Client: Which surface does this nanobody cover on its target, a PadR family transcriptional regulator from Microbacteriaceae?

Target: MDYDLVMKSDSSSSDWSRAAMLLLLLHHLSRAPNHGYGLMDLLRAQGFDVKGATVYPQLSKLQGEGLIRSEWHAPESGPARKVMTITPAGEARLSELLQHWASFQDRLDAALGRNITEGEAR

Starting nanobody: QVQLVESGGGLVRTGGSLRLSCAASGSIVNEYAMKWYRQAPGLQREWIATIRNEEPPLYASSVEGRFTGSRENEETVYLYLNNLEPEDTAVYYCEVNVDGKGVTYWGQGTQVTVSS

This is the structural model for those sequences.
């Protein structure tokens, strides 16, 4: 993920949310299966301003890449819901994304002259 | 908050078996996904298993069929390591991500060494 491309967007919370979307969706599905509205509720509770028009294409992409799978669940009342769950490939990808993100943060801090307490502040 | 302690590591021969334990404070084992990772010297930490409530466990392809994860009770998960190979030599960690705050807890790890 290219952090500079994300930062070049106008300063709005939606740009930051979009950049983190893939990571956040995999993270939440790693914790438990969920459906689209449930995932949006979780993201909003964490302060991310997300919309279905942004979230559902990303879920579709993840499914097409084999990182999540979906299954229709029909409750006793109301319409069937598409429940998604992370796959082993999705778990591996999430682990890699988290490590990549940490490395990117270090590089950005160094470039901005904010590499102040590596190993000391922690 | 949450404290995680891994144990059960040791030295075994190729083809041997071990049982790793992860003890977690409180009753969080029944509420949250518990994950196992490992890190060999000089390598990145590798996800190996996810143990979830009411869902089948998930395993990395590198260990599927050889490792089995299970919950013992409200405080403990196990990882059974069978048919161990020298490539399984690593420090093994358990991890939990606690609800709502995005806080991840790790134990200190337990060393597994597999000799030829």
């Amino acid at each position: 993920m290219d952090y500079d491309l994300v930062m070049k967007s106008d300063s709005s919370s939606s740009d930051w949310s979009r950049a983190a979307m893939l990571l956040l969706l995999l993270h939440h599905l790693s914790r438990a299966p969920n459906h689209g509205y449930g995932l949006m509720d979780l993201l909003r509770a964490q302060g991310f301003d997300v919309k279905g028009a942004t979230v559902y294409p990303q879920l579709s992409k993840l499914q097409g890449e084999g990182l999540i799978r979906s299954e229709w669940h029909a409750p006793e009342s109301g319409p069937a819901r598409k429940v998604m769950t992370i796959t082993p490939a999705g778990e591996a990808r999430l682990s890699e994304l988290l490590q990549h993100w940490a490395s990117f943060q270090d590089r950005l801090d160094a470039a901005l002259g904010r590499n102040i307490t590596e190993g000391e502040a922690r | 908050q949450v404290q995680l302690v891994e144990s059960g590591g040791g030295l075994v021969r190729t083809g041997g078996s071990l049982r790793l334990s992860c003890a977690a404070s409180g009753s969080i084992v029944n509420e949250y996904a518990m994950k196992w990772y490992r890190q060999a010297p000089g390598l990145q930490r590798e996800w190996i298993a996810t143990i979830r409530n009411e869902e089948p466990p998930l395993y990395a392809s590198s260990v599927e069929g050889r490792f089995t994860g299970s919950r013992e009770n409200e405080e403990t998960v196990y990882l059974y390591l069978n048919n161990l190979e020298p490539e399984d030599t690593a420090v093994y960690y358990c991890e939990v991500n606690v609800d709502g705050k995005g806080v991840t807890y790790w134990g200190q790890g337990t060393q597994v060494t597999v000799s030829s």

Consultant: A largely helical patch, running from the target's His27 to Pro33 and from Thr85 to Gln99. Numbering is sequential along each chain, with no antibody scheme. All structures and binding changes here are computed predictions, not laboratory measurements. Each round is compared with the reference, the best design so far.

Client: With lysine in place of Leu58, does the binder still hold on as well?

Consultant: No, its predicted hold is far weaker, and no reliable pose emerges. This CDR2 leucine rests against the target's Ile86 and Pro88, a nonpolar spot that probably suits a charged side chain poorly.

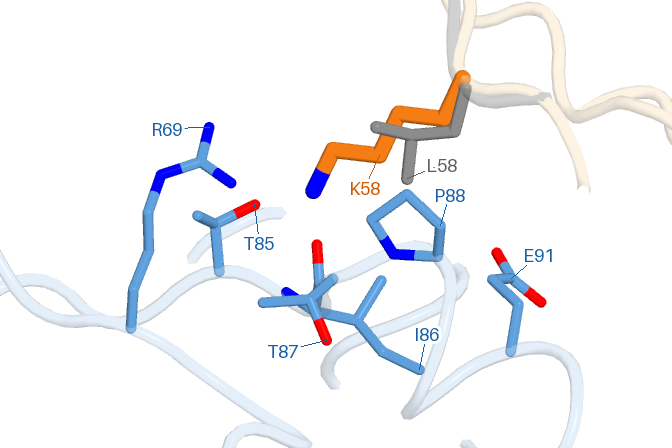
Lysine (orange) in place of Leu58 (gray), overlaid on the earlier pose near target Ile86, Pro88 and Glu91 (blue). Each close-up shows one of several predicted models, with close polar atoms joined by dashes; the text counts only contacts that most of the models share.

Client: True or false: phenylalanine in place of Asn97 changes binding very little.

Consultant: False; predicted binding improves greatly. The CDR3 asparagine hydrogen-bonds to the target's His27. Phenylalanine gives up that bond but lies against both His27 and Arg31, whose flat groups plausibly welcome an aromatic ring. This becomes the reference.

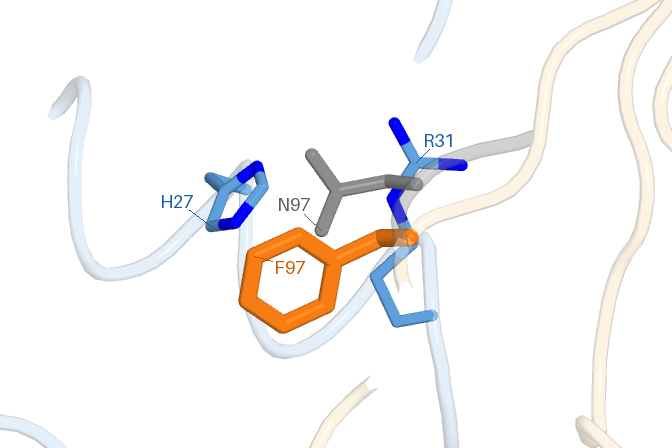
Phenylalanine in place of Asn97, with target His27 and Arg31.

Client: Does serine in place of Arg52 leave binding unchanged?

Consultant: No, predicted binding goes down. Arginine reaches from CDR2 to hydrogen-bond with the target's Thr85. Serine, apparently too short, makes no lasting contact, so Arg52 stays.

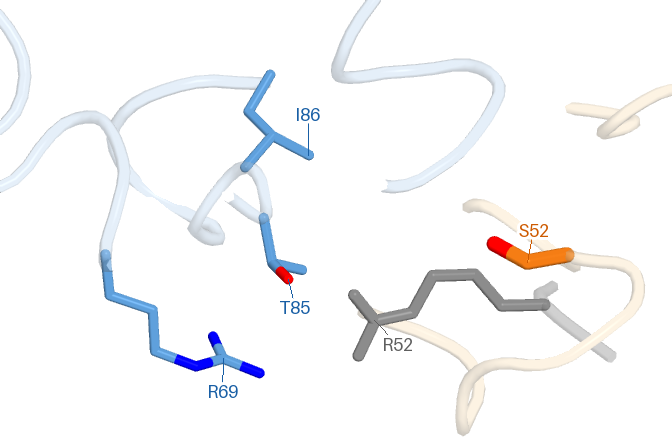
Serine in place of Arg52, with target Arg69, Thr85 and Ile86.

Client: Does the variant with serine in place of Thr50 hold on as well?

Consultant: No, it is predicted to hold far less well, with no dependable pose. This CDR2 threonine hydrogen-bonds to the target's Glu91. Serine also has a hydroxyl, so that bond alone doesn't explain the drop; threonine's methyl may help orient it.

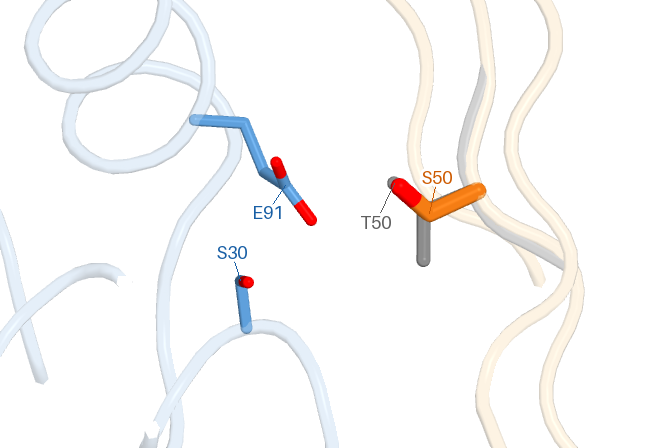
Serine in place of Thr50, overlaid on the earlier pose near target Ser30 and Glu91.

Client: True or false: asparagine in place of Tyr32, plus lysine in place of Asn53, changes binding very little.

Consultant: True, as modelled. The CDR1 tyrosine's contact with the target's Arg31 disappears, and position 53 in CDR2 has no stable contact either way. The tyrosine seems dispensable here, but neither mutation is kept.

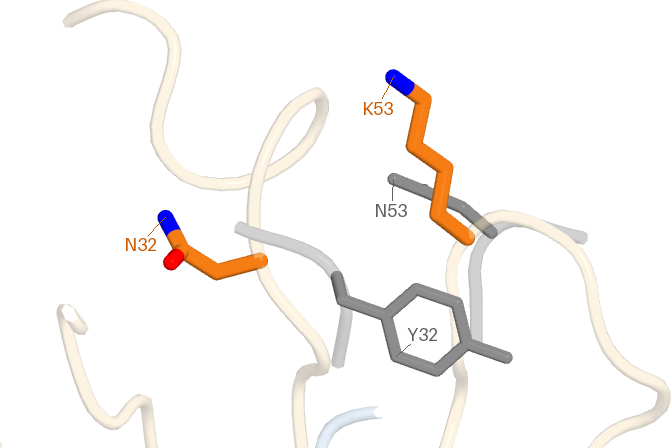
Asparagine in place of Tyr32 and lysine in place of Asn53, with the old binder overlaid on the new pose and no target residue close enough to draw.

Client: Does valine in place of Tyr32, with tyrosine in place of Asp99, leave binding unchanged?

Consultant: No, predicted binding goes up, and both enter the reference. In CDR3, Asp99 by now only grazes the target's Leu42, whereas tyrosine hydrogen-bonds to His28 and presses against His28, Arg31 and Leu42. Valine loses position 32's contact with Arg31. The new tyrosine looks the likelier contributor, though this round cannot separate them.

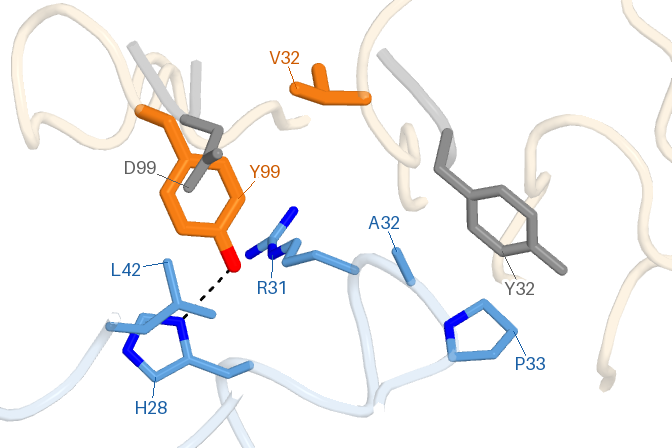
Tyrosine in place of Asp99 and valine in place of Tyr32, with target His28, Arg31 and Leu42.

Client: With serine in place of Phe97, does the binder hold on as well?

Consultant: No, the computed hold is much weaker and the pose uncertain. Serine presumably cannot cover the target's His27 and Arg31 as the ring does.

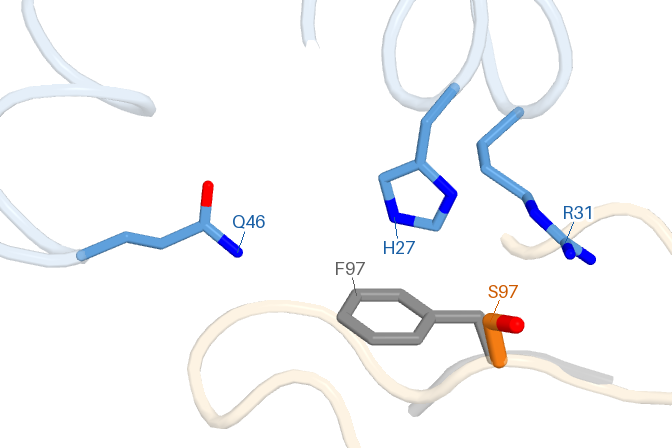
Serine in place of Phe97, overlaid on the earlier pose near target His27, Arg31 and Gln46.

Client: True or false: glutamine in place of Ala33 changes binding very little.

Consultant: False; predicted binding deteriorates. Both residues at this CDR1 position touch the target's Arg31 and form a hydrogen bond with it. With glutamine, however, the binder's Thr50 stops packing against target Glu91, and Arg52 loses its bond to target Thr85. The extra bulk may nudge CDR2 away.

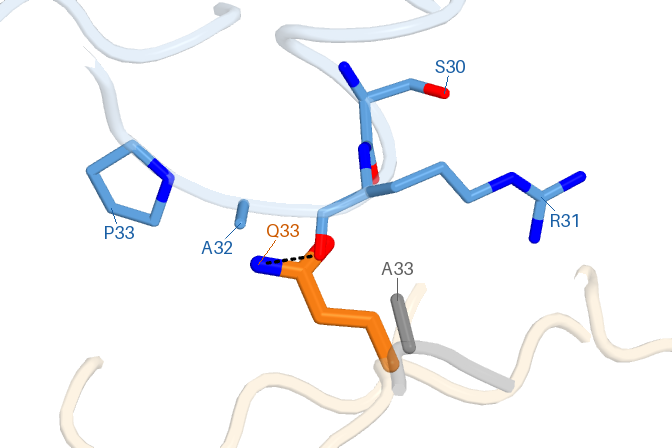
Glutamine in place of Ala33, with target Ser30, Arg31, Ala32 and Pro33.

Client: Does lysine in place of Glu95 leave binding unchanged?

Consultant: No, predicted binding falls sharply, leaving no trustworthy pose. In the reference, this CDR3 glutamate forms a salt bridge with the target's Arg31. Lysine would likely turn that attraction into repulsion.

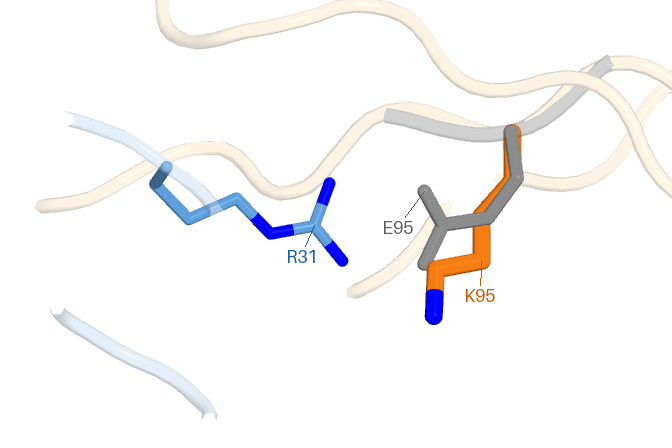
Lysine in place of Glu95, overlaid on the earlier pose near target Arg31.

Client: Does the variant with asparagine in place of Val32 hold on as well?

Consultant: Yes, and even better by prediction, so it becomes the reference. Valine has no consistent contact, while asparagine hydrogen-bonds to the backbone of the target's Arg31 and touches target Ala32, although the binder's Thr50 packs less against Glu91. Asparagine made no such bond alongside Lys53 and Asp99, so its benefit may depend on the surrounding sequence.

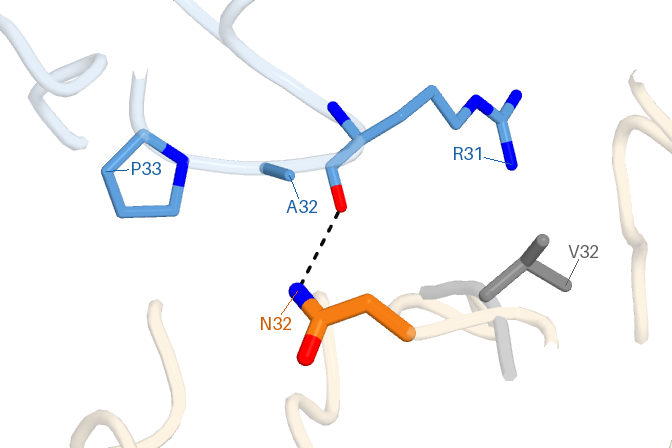
Asparagine in place of Val32, with target Arg31, Ala32 and Pro33.

Client: True or false: tyrosine in place of Lys35 changes binding very little.

Consultant: False; predicted binding deteriorates severely, with no settled pose. Despite lying against the like-charged target Arg31, this CDR1 lysine links two parts of the target, hydrogen-bonding to Ser30 and forming a salt bridge with Glu91. Tyrosine lacks the charge and may be too bulky.

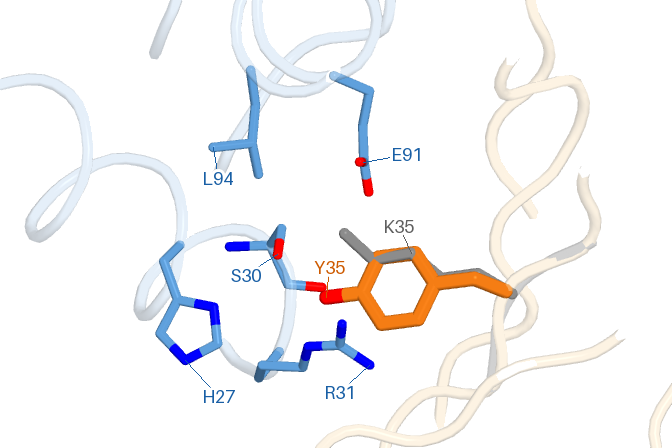
Tyrosine in place of Lys35, overlaid on the earlier pose near target Ser30, Arg31 and Glu91.

Client: Does aspartate in place of Asn32, with phenylalanine in place of Tyr99, leave binding unchanged?

Consultant: No, predicted binding drops steeply. Aspartate, lacking asparagine's side-chain hydrogen donor, loses the backbone bond and only brushes the target's Arg31. Phenylalanine, lacking the hydroxyl, still touches target His28 but loses the bond to it and the contacts with Arg31 and Leu42. Either mutation, or both, could be responsible.

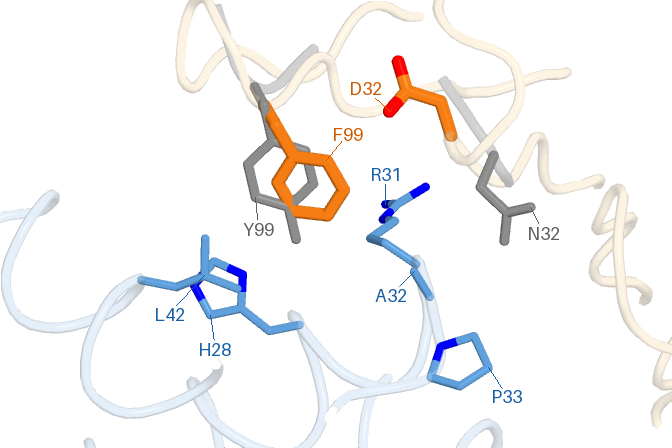
Phenylalanine in place of Tyr99 and aspartate in place of Asn32, with target His28, Arg31, Ala32 and Leu42.

Client: With tryptophan in place of Tyr59 and valine in place of Phe97, does the binder hold on as well?

Consultant: No, it is expected to hold far less well, and its placement is unclear. Tyr59 in CDR2 only skims the target's Pro88, whereas Phe97 covers His27 and Arg31. Losing that ring is the likelier cause, but the tryptophan cannot be ruled out.

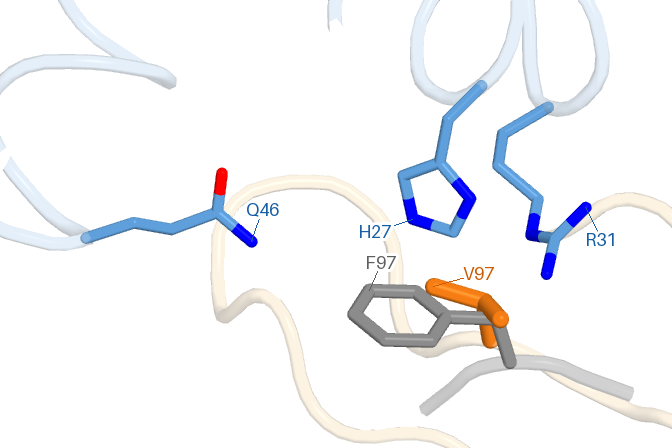
Valine in place of Phe97, with target His27, Arg31 and Gln46.

Client: True or false: aspartate in place of Phe97 changes binding very little.

Consultant: False; predicted binding deteriorates greatly, without a credible pose. A negative charge near the target's Arg31 sounds attractive, but the results at this position suggest that broad ring contact matters more.

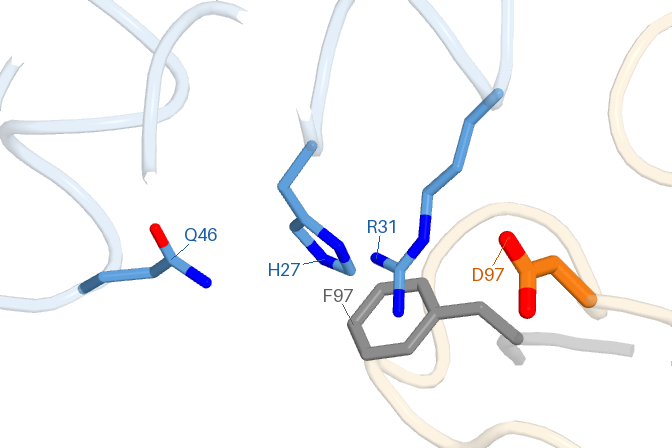
Aspartate in place of Phe97, with target His27, Arg31 and Gln46.

Client: Does isoleucine in place of Leu58 leave binding unchanged?

Consultant: Yes, essentially unchanged in the prediction. Isoleucine still touches the target's Pro88 and exchanges Ile86 for Glu91, while the binder's Trp47 loses contact with target Ala92. A similarly sized nonpolar side chain seems to suffice. The reference keeps leucine.

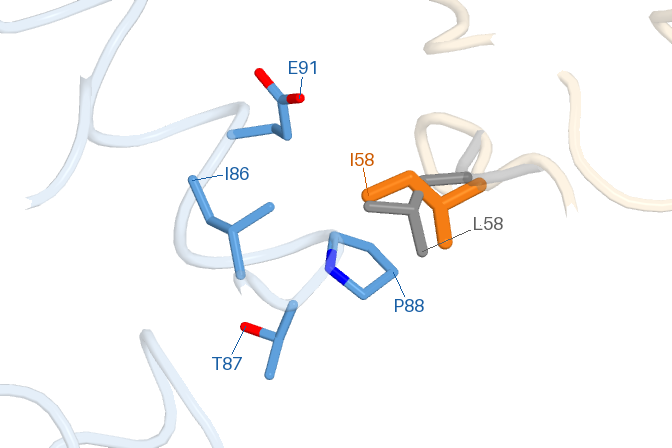
Isoleucine in place of Leu58, with target Ile86, Pro88 and Glu91.

Client: With arginine in place of Lys35 and threonine in place of Leu58, does the binder hold on as well?

Consultant: No, the modelled hold is far weaker. Arginine keeps the salt bridge to target Glu91 but loses the bond to Ser30. Threonine trades packing on Ile86 and Pro88 for a hydrogen bond to Glu91. The binder's Arg52 also switches from Thr85 to Glu91, its Asn32 loses the backbone bond, and its Trp47 leaves Pro88. Extra bonds to Glu91 apparently cannot offset these losses, and neither mutation can be singled out.

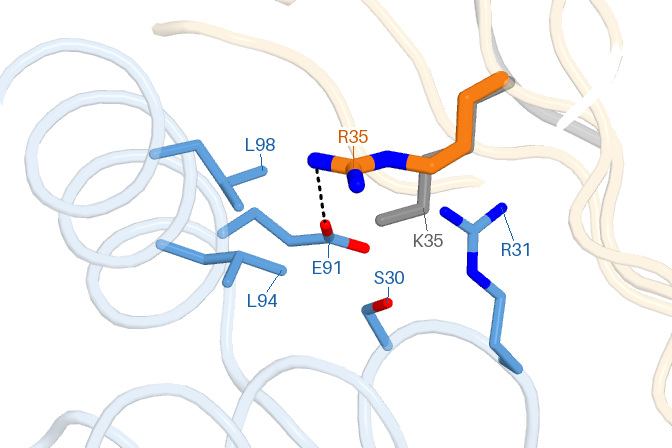
Arginine in place of Lys35, with target Ser30, Arg31 and Glu91.

Client: True or false: glycine in place of Ala33 changes binding very little.

Consultant: False; predicted binding deteriorates sharply. Alanine sits against the target's Arg31, which glycine hardly reaches, and glycine may also loosen CDR1. With glutamine faring worse too, alanine's size seems to fit this spot.

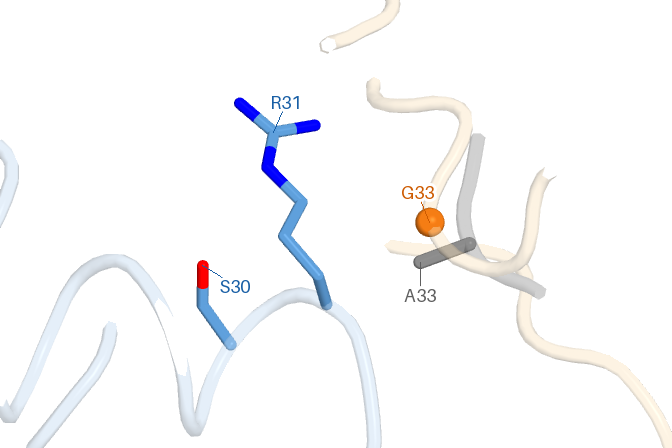
Glycine in place of Ala33, with target Ser30 and Arg31.

Client: Which design comes out best overall?

Consultant: The reference carrying Asn32, Phe97 and Tyr99. It has a confidently modelled interface and is predicted to bind far better than the starting nanobody.

Final nanobody: QVQLVESGGGLVRTGGSLRLSCAASGSIVNENAMKWYRQAPGLQREWIATIRNEEPPLYASSVEGRFTGSRENEETVYLYLNNLEPEDTAVYYCEVFVYGKGVTYWGQGTQVTVSS

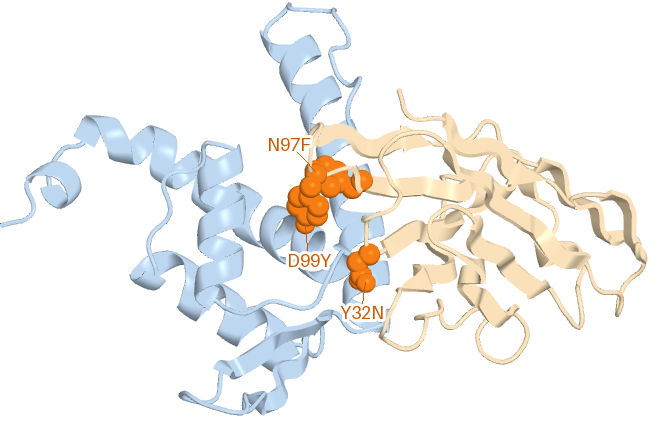
The final complex, with the target pale blue, the binder pale orange and side chains that differ from the start as orange spheres.

Client: So what does this target want from a binder?

Consultant: The predictions favor surrounding the target's Arg31 with complementary binder side chains: an aromatic ring at 97, a negative charge at 95, a small alanine at 33 and asparagine at 32 for a backbone hydrogen bond. Tyrosine at 99 extends the cover to target His28 and Leu42, though it is never changed alone.

Across the patch, they favor the binder's Lys35 linking target Ser30 and Glu91, Thr50 bonding to Glu91, Arg52 reaching Thr85, and leucine or isoleucine at 58 against Pro88. The framework's Trp47 also covers target Pro88, and Gln44 and Arg45 meet target Gln99, but these positions go untested.

The predictions argue against small polar residues at binder position 97, a positive charge at 58 or 95, tyrosine at 35, trimming 50 or 52 to serine, and either enlarging or shrinking Ala33.